Substitutions in a nanobody modelled against TnpV

The surface that the nanobody covers on TnpV, a protein from Bacillota, is largely helical, with a hydrophobic patch bordered by polar and charged side chains. All structures and binding effects described here come from computation, not from measurement.

Target sequence: MRLNRYGKLAKRYLEEYKPFKFSRLVMDGSIMDYLLDFENHLKGYANLVEIELKEKYPAPADKDSFIEQVRYLNMIQEMVDEFVMEEVKLV

Starting nanobody (VHH) sequence: QVQLVESGGGLVQAGGSLRLSCAASGYTFGVFAMGWFRQAPGKEREGVAAMFRRIGYALYADSVKGRFTISRDKGKNTVYLQMDSLKPEDTATYYCAAIRSDSSGGLLFQWGQGTQVTVSS

Co-folded model of the target and the binder:
């Protein structure tokens, strides 16, 4: 399967909550192209959200500690995931 | 709990290279990163590199940037530390860590047993 994590989440959401749309795309033979296009949208959205979050929540000083950088990056990634999970619903 | 098994340590001359491996098994729920830390005798344990699980981002301590590379395998349950251009000051016990967060944003570490890296001049 060529889908990344976001594409797999979109596929699961489509199957679970939009089964008629999913079945139509499968029957038309267009499901993979559709999911790959939506996955590309999600990747772009995630990147934009990450940039905006890093502007709102600046990184700790580079010299403070390795641990503080780890905590910061995890926080940013968790927030990006929350935004992407809402965006997945548009599939 | 996660079980961590390190390998790849040894004795090497300055300028040489080593590759450390850490295989994780067992319960990995909540692990957001795996990393390498090191501790020389009489010193505190310090971070070396971390690999973030979800997006594959690599974070390095300044002292090793450009010389060390963290990577992961296809299954993402094994991380590697390629150590090039080794210096005597890199001599330490290297520990693999699985990193989780608690509910207040603190970090929780699960440590491996450690592997010795000795760099002779």
């Amino acid at each position: 399967m060529r889908l990344n994590r976001y594409g797999k989440l979109a596929k699961r959401y489509l199957e679970e909550y939009k089964p008629f749309k999913f079945s139509r795309l499968v029957m038309d033979g267009s499901i993979m192209d559709y999911l790959l296009d939506f996955e590309n949208h999600l990747k772009g959205y995630a990147n934009l959200v990450e940039i905006e979050l890093k502007e709102k929540y600046p990184a700790p000083a580079d010299k403070d500690s390795f641990i503080e950088q780890v905590r910061y990056l995890n926080m940013i990634q968790e927030m990006v995931d929350e935004f992407v999970m809402e965006e997945v619903k548009l599939v | 709990q996660v079980q961590l098994v390190e390998s790849g340590g040894g004795l090497v001359q300055a300028g040489g290279s080593l590759r450390l491996s850490c295989a994780a098994s067992g319960y990995t729920f909540g692990v957001f990163a795996m990393g390498w830390f090191r501790q020389a005798p009489g010193k505190e344990r310090e971070g070396v590199a971390a690999m973030f699980r979800r997006i594959g981002y690599a974070l390095y301590a300044d002292s090793v940037k450009g010389r060390f590379t963290i990577s992961r395998d296809k299954g993402k349950n094994t991380v590697y530390l390629q150590m090039d251009s080794l210096k005597p000051e890199d001599t330490a016990t290297y520990y693999c860590a699985a990193i989780r967060s608690d509910s207040s944003g603190g970090l929780l570490f699960q440590w491996g047993q450690g592997t010795q890296v000795t760099v002779s001049s």

Residues are numbered sequentially along each chain, without an antibody numbering scheme. At the start, binder F32, F37, A50, F52, Y57, L59, L107 and F109 cover the target's patch of F66, I67, V70 and L73, while binder R54 pairs with target D81. All substitutions are in the binder, and each design is compared with its parent, the best design up to that point.

Design 1 combines F52H, R54K and Y57F in CDR2 with I99T in CDR3, and rates as a heavy loser for predicted binding. In the parent, F52 lies against target V70 and L73, Y57 against L73, and R54 forms a salt bridge with D81, while I99 only grazes V70. The new complex cannot be placed reliably, so no single cause can be identified.

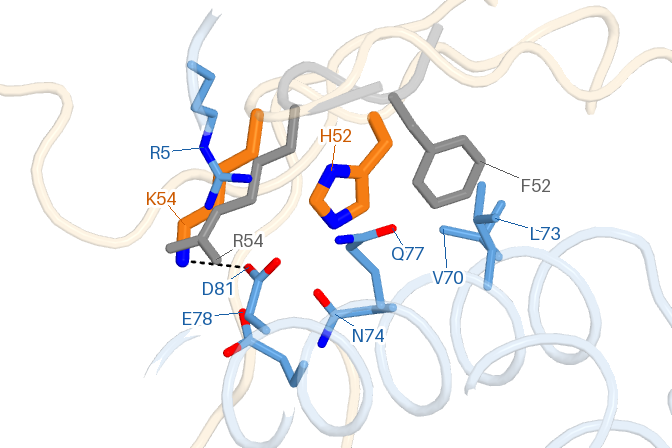
Binder R54K and F52H near target R5, V70, L73 and D81, with old side chains gray, new ones orange and target residues blue. These views use one predicted model apiece and draw its polar contacts as dashes; the text goes by what most predictions agree on, which may be fewer bonds.

Due to F52L alone, in design 2, the predicted interaction is severely undermined. No dependable binding geometry emerges. Leucine is still hydrophobic, but in these surroundings it may not replace the broad ring that covers target V70 and L73.

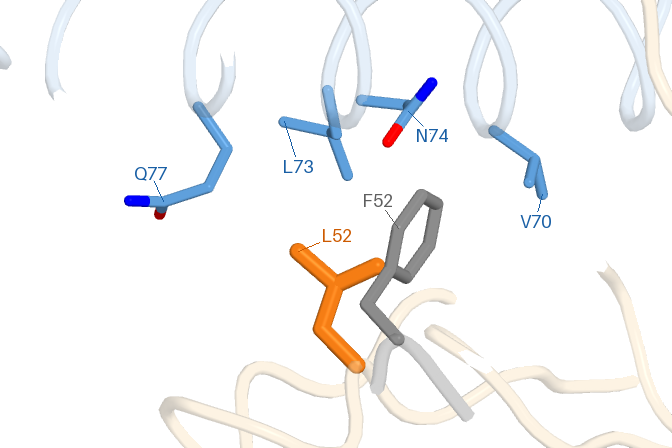
Binder F52L with target V70, L73, N74 and Q77.

When F52L and L59Y are introduced together in design 3, the modelled complex is weaker. L59, also in CDR2, nestles among target F66, Q69, V70 and L73, where tyrosine may be too bulky. The arrangement is uncertain, however, and F52L could account for the loss by itself.

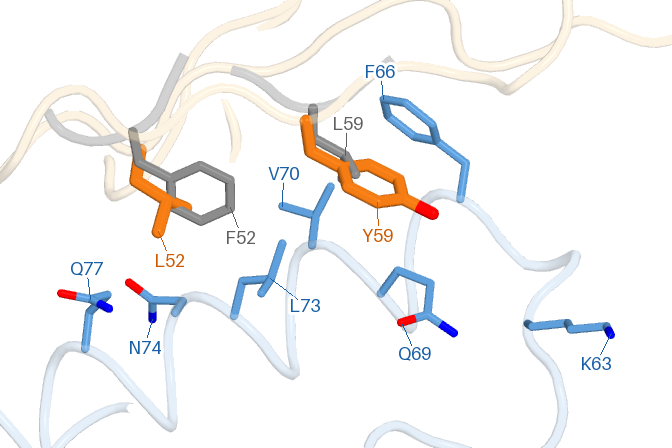
Binder L59Y and F52L with target F66, Q69, V70 and L73.

Design 4, with L59T and the CDR3 substitution G105R, counts as a predicted loser. Threonine offers the patch less hydrophobic surface than leucine, and arginine puts a positive charge where the G105 backbone hydrogen-bonds to target R71. Either could hurt, but the model is too uncertain to show new contacts.

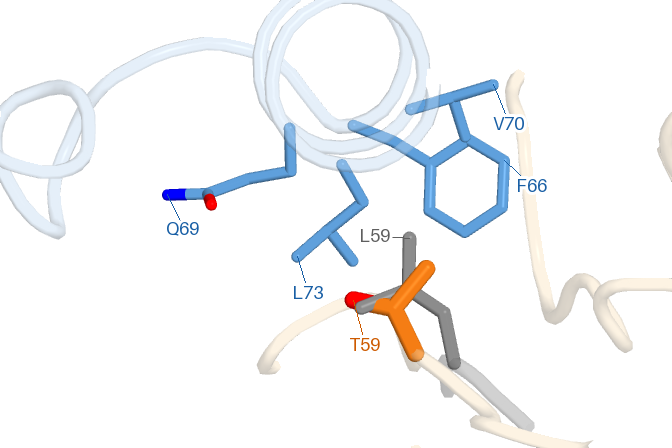
Binder L59T with target F66, Q69, V70 and L73.

With G56D in CDR2 and L108E in CDR3, design 5 leaves the computed interaction essentially undisturbed. Neither position touches the target consistently before or after, which probably explains why the acids are tolerated. Binder R54 loses its packing against target D81, and G105 its bond to R71, at no evident cost.

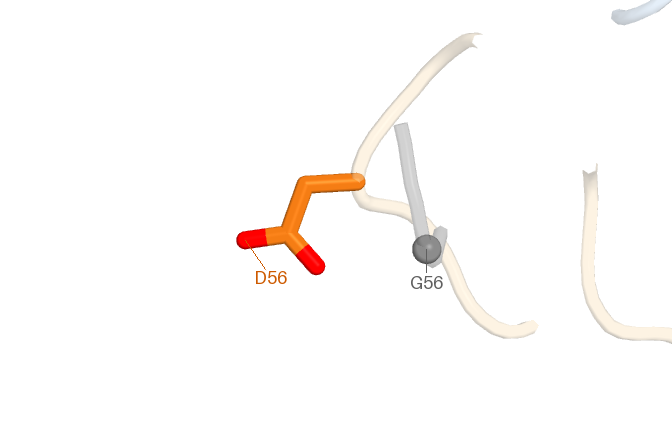
Binder G56D, with the old binder superimposed on the new pose and no target residue near enough to draw.

When design 6 introduces F32Y, F52L, R54F and G106K, the predicted complex is much weaker. In the parent, F32 of CDR1 rests on target V70 and N74, and G106 of CDR3 skims R71. The set removes the charge that pairs with target D81, adds a positive one near R71 and repeats F52L. Without a trustworthy pose, these effects cannot be separated.

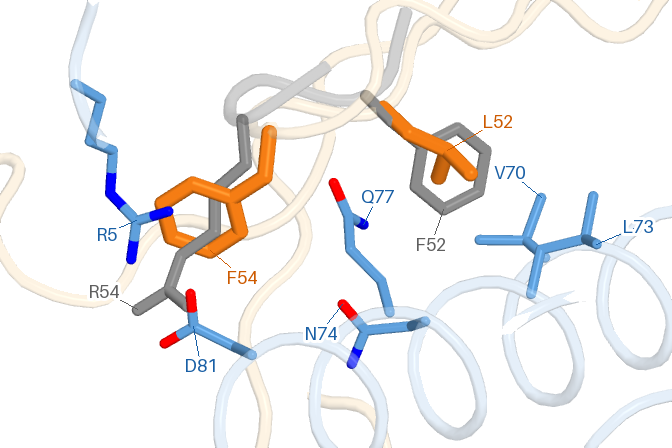
Binder R54F and F52L with target R5, V70, L73 and D81.

Design 7, carrying R54A, I55P, L59R and G106A, is a loser for predicted binding, and its placement is unresolved. Alanine cannot pair with target D81, proline constrains CDR2 where I55 meets target Q77, and arginine brings charge to the hydrophobic site of L59. All are plausible costs, whereas G106A alters only a marginal contact with target R71.

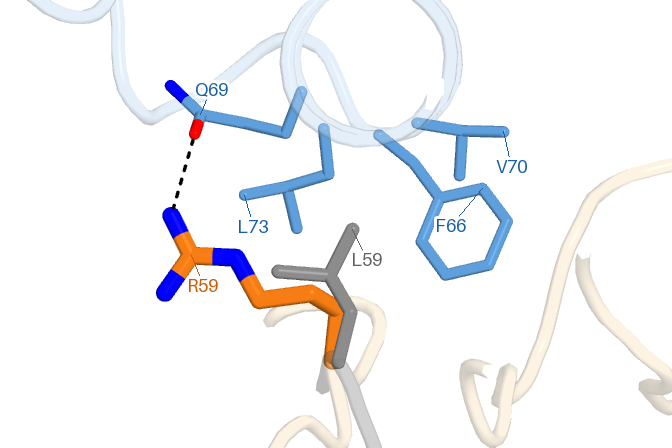
Binder L59R with target F66, Q69, V70 and L73.

With F52L and the CDR3 substitutions I99W, S101H and L107Y, design 8 leaves the predicted interaction about as it was. L52 touches target L73 and N74 but not V70, and Y107 leaves I67 and V70 for R71. W99 now spreads over target F66, I67 and V70 and bonds to the I67 backbone, while H101 bonds to E78. These gains may offset the cost of F52L, so the ring at 52 is not indispensable in every context. The starting sequence remains the parent.

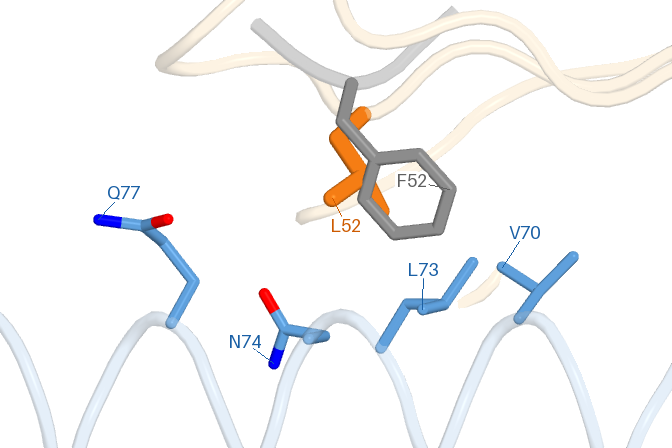
Binder F52L with target V70, L73, N74 and Q77.

When F32T and Y57S are introduced in design 9, the modelled complex is much tighter. T32 trades packing against target V70 and N74 for a hydrogen bond to N74 and a backbone bond to Q77. S57 gives up target L73 and bonds to E50 and K54. Binder I55 now reaches target E50 and L73, and binder R53 gains a backbone bond to Q77. Small hydroxyl side chains appear to suit the polar rim better than rings, although neither substitution is tested alone. This design becomes the parent.

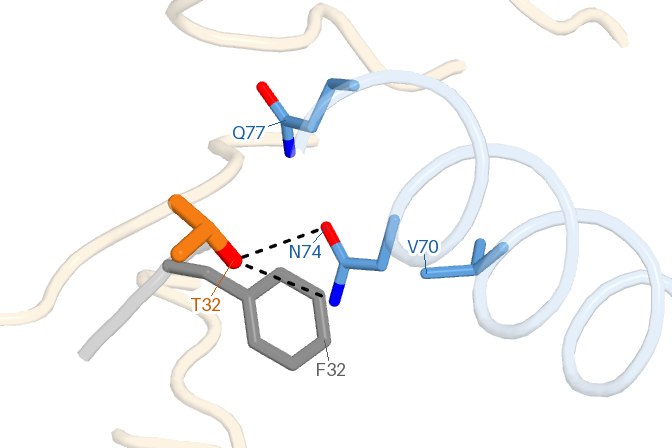
Binder F32T with target V70, N74 and Q77.

Design 10, R54S, rates as a predicted winner and becomes the parent. The arginine pairs with target D81 but sits near the similarly charged R5. Serine hydrogen-bonds to both, keeps the backbone bond to Q77 and adds one to Y6, while binder R53 takes over the salt bridge, itself close to R5. A small neutral side chain seems to fit this mixed-charge site better.

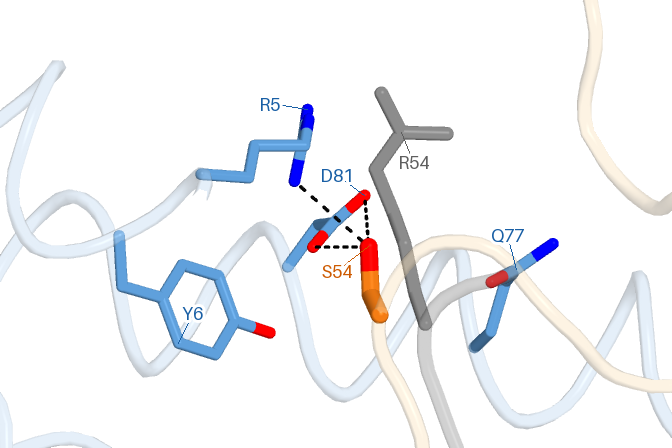
Binder R54S with target R5, Y6, Q77 and D81.

With S104G, design 11 shows an essentially undisturbed interaction in the prediction. This CDR3 position has no lasting contact with the target as either residue, and the substitution is not kept.

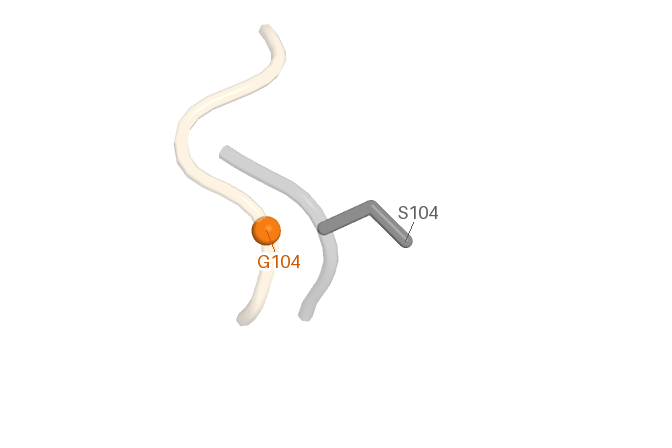
Binder S104G, with no target residue near enough to draw.

When L107F is introduced in design 12, the computed complex is weaker. The ring retains leucine's contacts with target V70 and R71 and adds I67 and N74, but binder F52 loses touch with Q77. The extra bulk may shift the fit elsewhere, though the contacts do not clearly explain the loss.

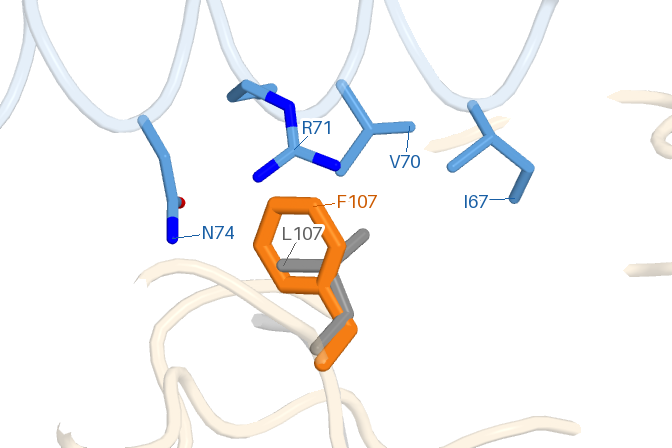
Binder L107F with target I67, V70, R71 and N74.

Design 13, with R53K, L59N, G106P and F109E, is a heavy loser for predicted binding and has no reliable pose. Asparagine and glutamate replace hydrophobic side chains that cover target F66, V70 and I67, a likely penalty. Lysine may also alter the pairing with target D81, and proline may distort CDR3 near R71.

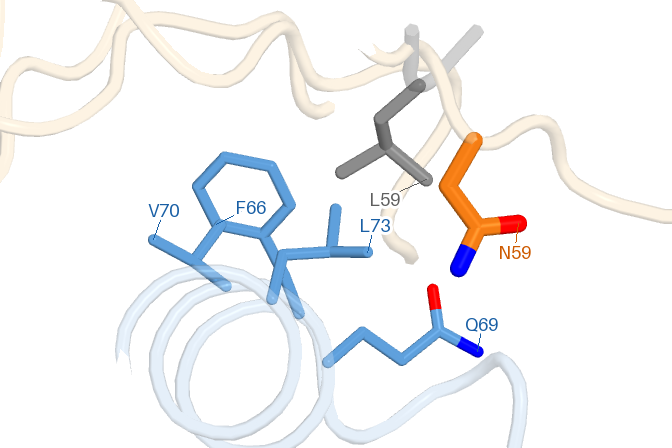
Binder L59N with target F66, Q69, V70 and L73.

Due to F29D, A50M, G56D and G106D together, the predicted interaction in design 14 is reinforced. In CDR2, M50 keeps alanine's contact with target F66 and extends to V70, plausibly filling space over the patch. D29 in CDR1 and D106 make no persistent contact, and D56 only brushes target K43, N47 and E50. Binder S101 gains a bond to target E78 and L107 reaches N74, while R53 loses its salt bridge. Credit belongs to the set, which is carried forward as the parent.

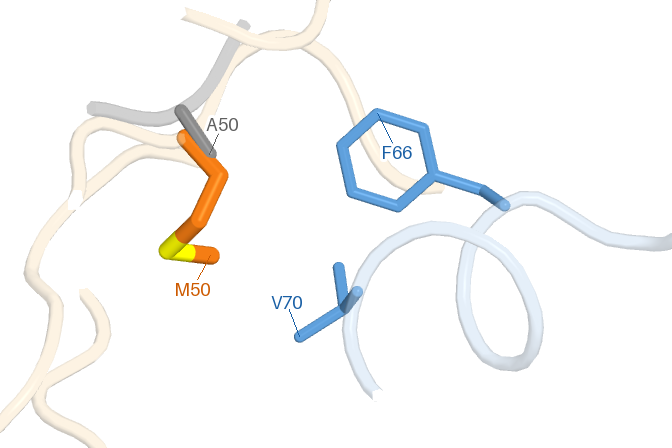
Binder A50M with target F66 and V70.

When R53Y, I55L, S57Y and I99E are introduced in design 15, the modelled complex is weaker. Y53 loses contact with target R5, L55 exchanges V80 for I76, and E99 touches N74. Y57 returns to target L73 at the expense of the bonds to E50 and K54, and binder T32 loses its bond to N74. These lost polar contacts may outweigh gains such as a salt bridge from binder D29 to target R12.

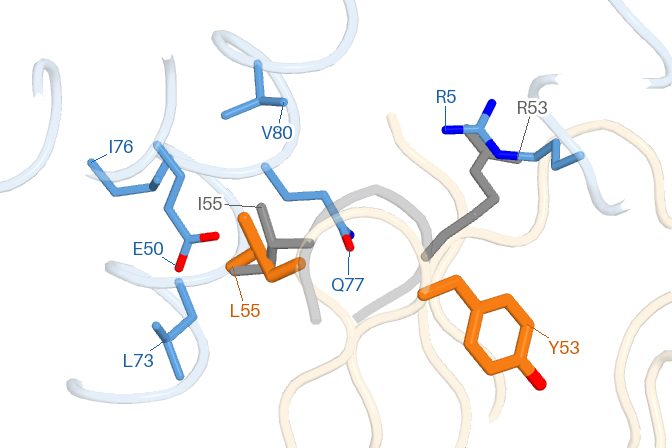
Binder I55L and R53Y with target R5, E50, L73, I76, Q77 and V80.

Design 16, with I55L and I99T, rates as neutral for predicted binding and is not kept. L55 loses target V80 but still meets E50, L73 and Q77, and T99 gives up only a glancing contact with V70. Binder R53 regains its salt bridge with target D81. I55L alone is therefore an unlikely cause of the preceding loss.

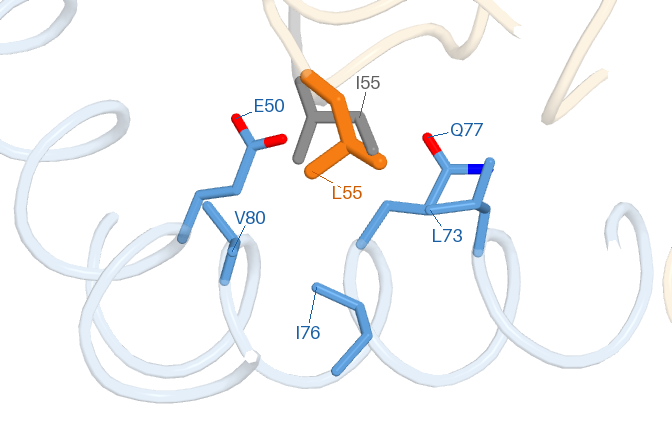
Binder I55L with target E50, L73, I76, Q77 and V80.

Due to R53H, the computed interaction in design 17 is undermined. Histidine keeps the backbone bond to target Q77 but no longer lies against R5, and binder G75 loses its backbone bond to target K8. Arginine's reach may matter more here than its unfavorable charge beside R5.

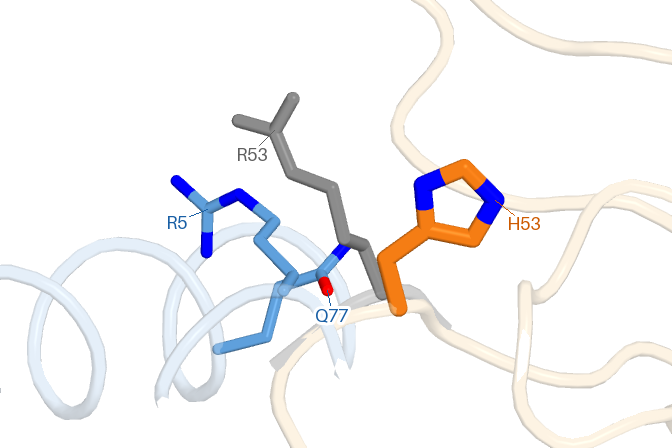
Binder R53H with target R5 and Q77.

The best overall is design 14, which carries F29D, F32T, A50M, R54S, G56D, Y57S and G106D. It has a confidently modelled interface and is predicted to bind far better than the starting nanobody.

Final sequence: QVQLVESGGGLVQAGGSLRLSCAASGYTDGVTAMGWFRQAPGKEREGVAMMFRSIDSALYADSVKGRFTISRDKGKNTVYLQMDSLKPEDTATYYCAAIRSDSSGDLLFQWGQGTQVTVSS

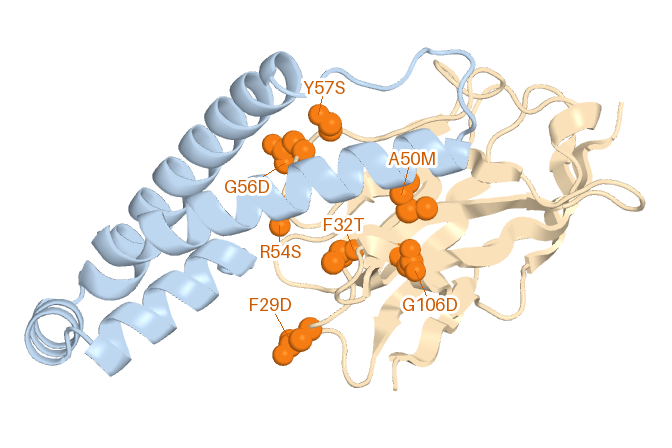
The whole final complex, with the target pale blue, the binder pale orange and side chains that differ from the start as orange spheres.

The predictions favor hydrophobic cover for target F66, I67, V70 and L73, supplied by binder F37, M50, F52, I55, L59 and F109. Around this core, they favor small hydroxyl side chains, with binder T32 facing target N74, S54 facing Y6 and D81, and S57 facing E50 and K54. Arginine is preferred at binder 53 and leucine over phenylalanine at 107. Framework residues K74, G75 and K76 also meet the target's N-terminal region, although they are never varied.

The predictions argue against F52L without compensating contacts and, less directly, against rings at 32 and 57. Every design that replaces L59 fares worse, though each carries other substitutions too. Peripheral binder positions such as 56, 104 and 108 appear tolerant, and touching more target residues does not by itself improve predicted binding.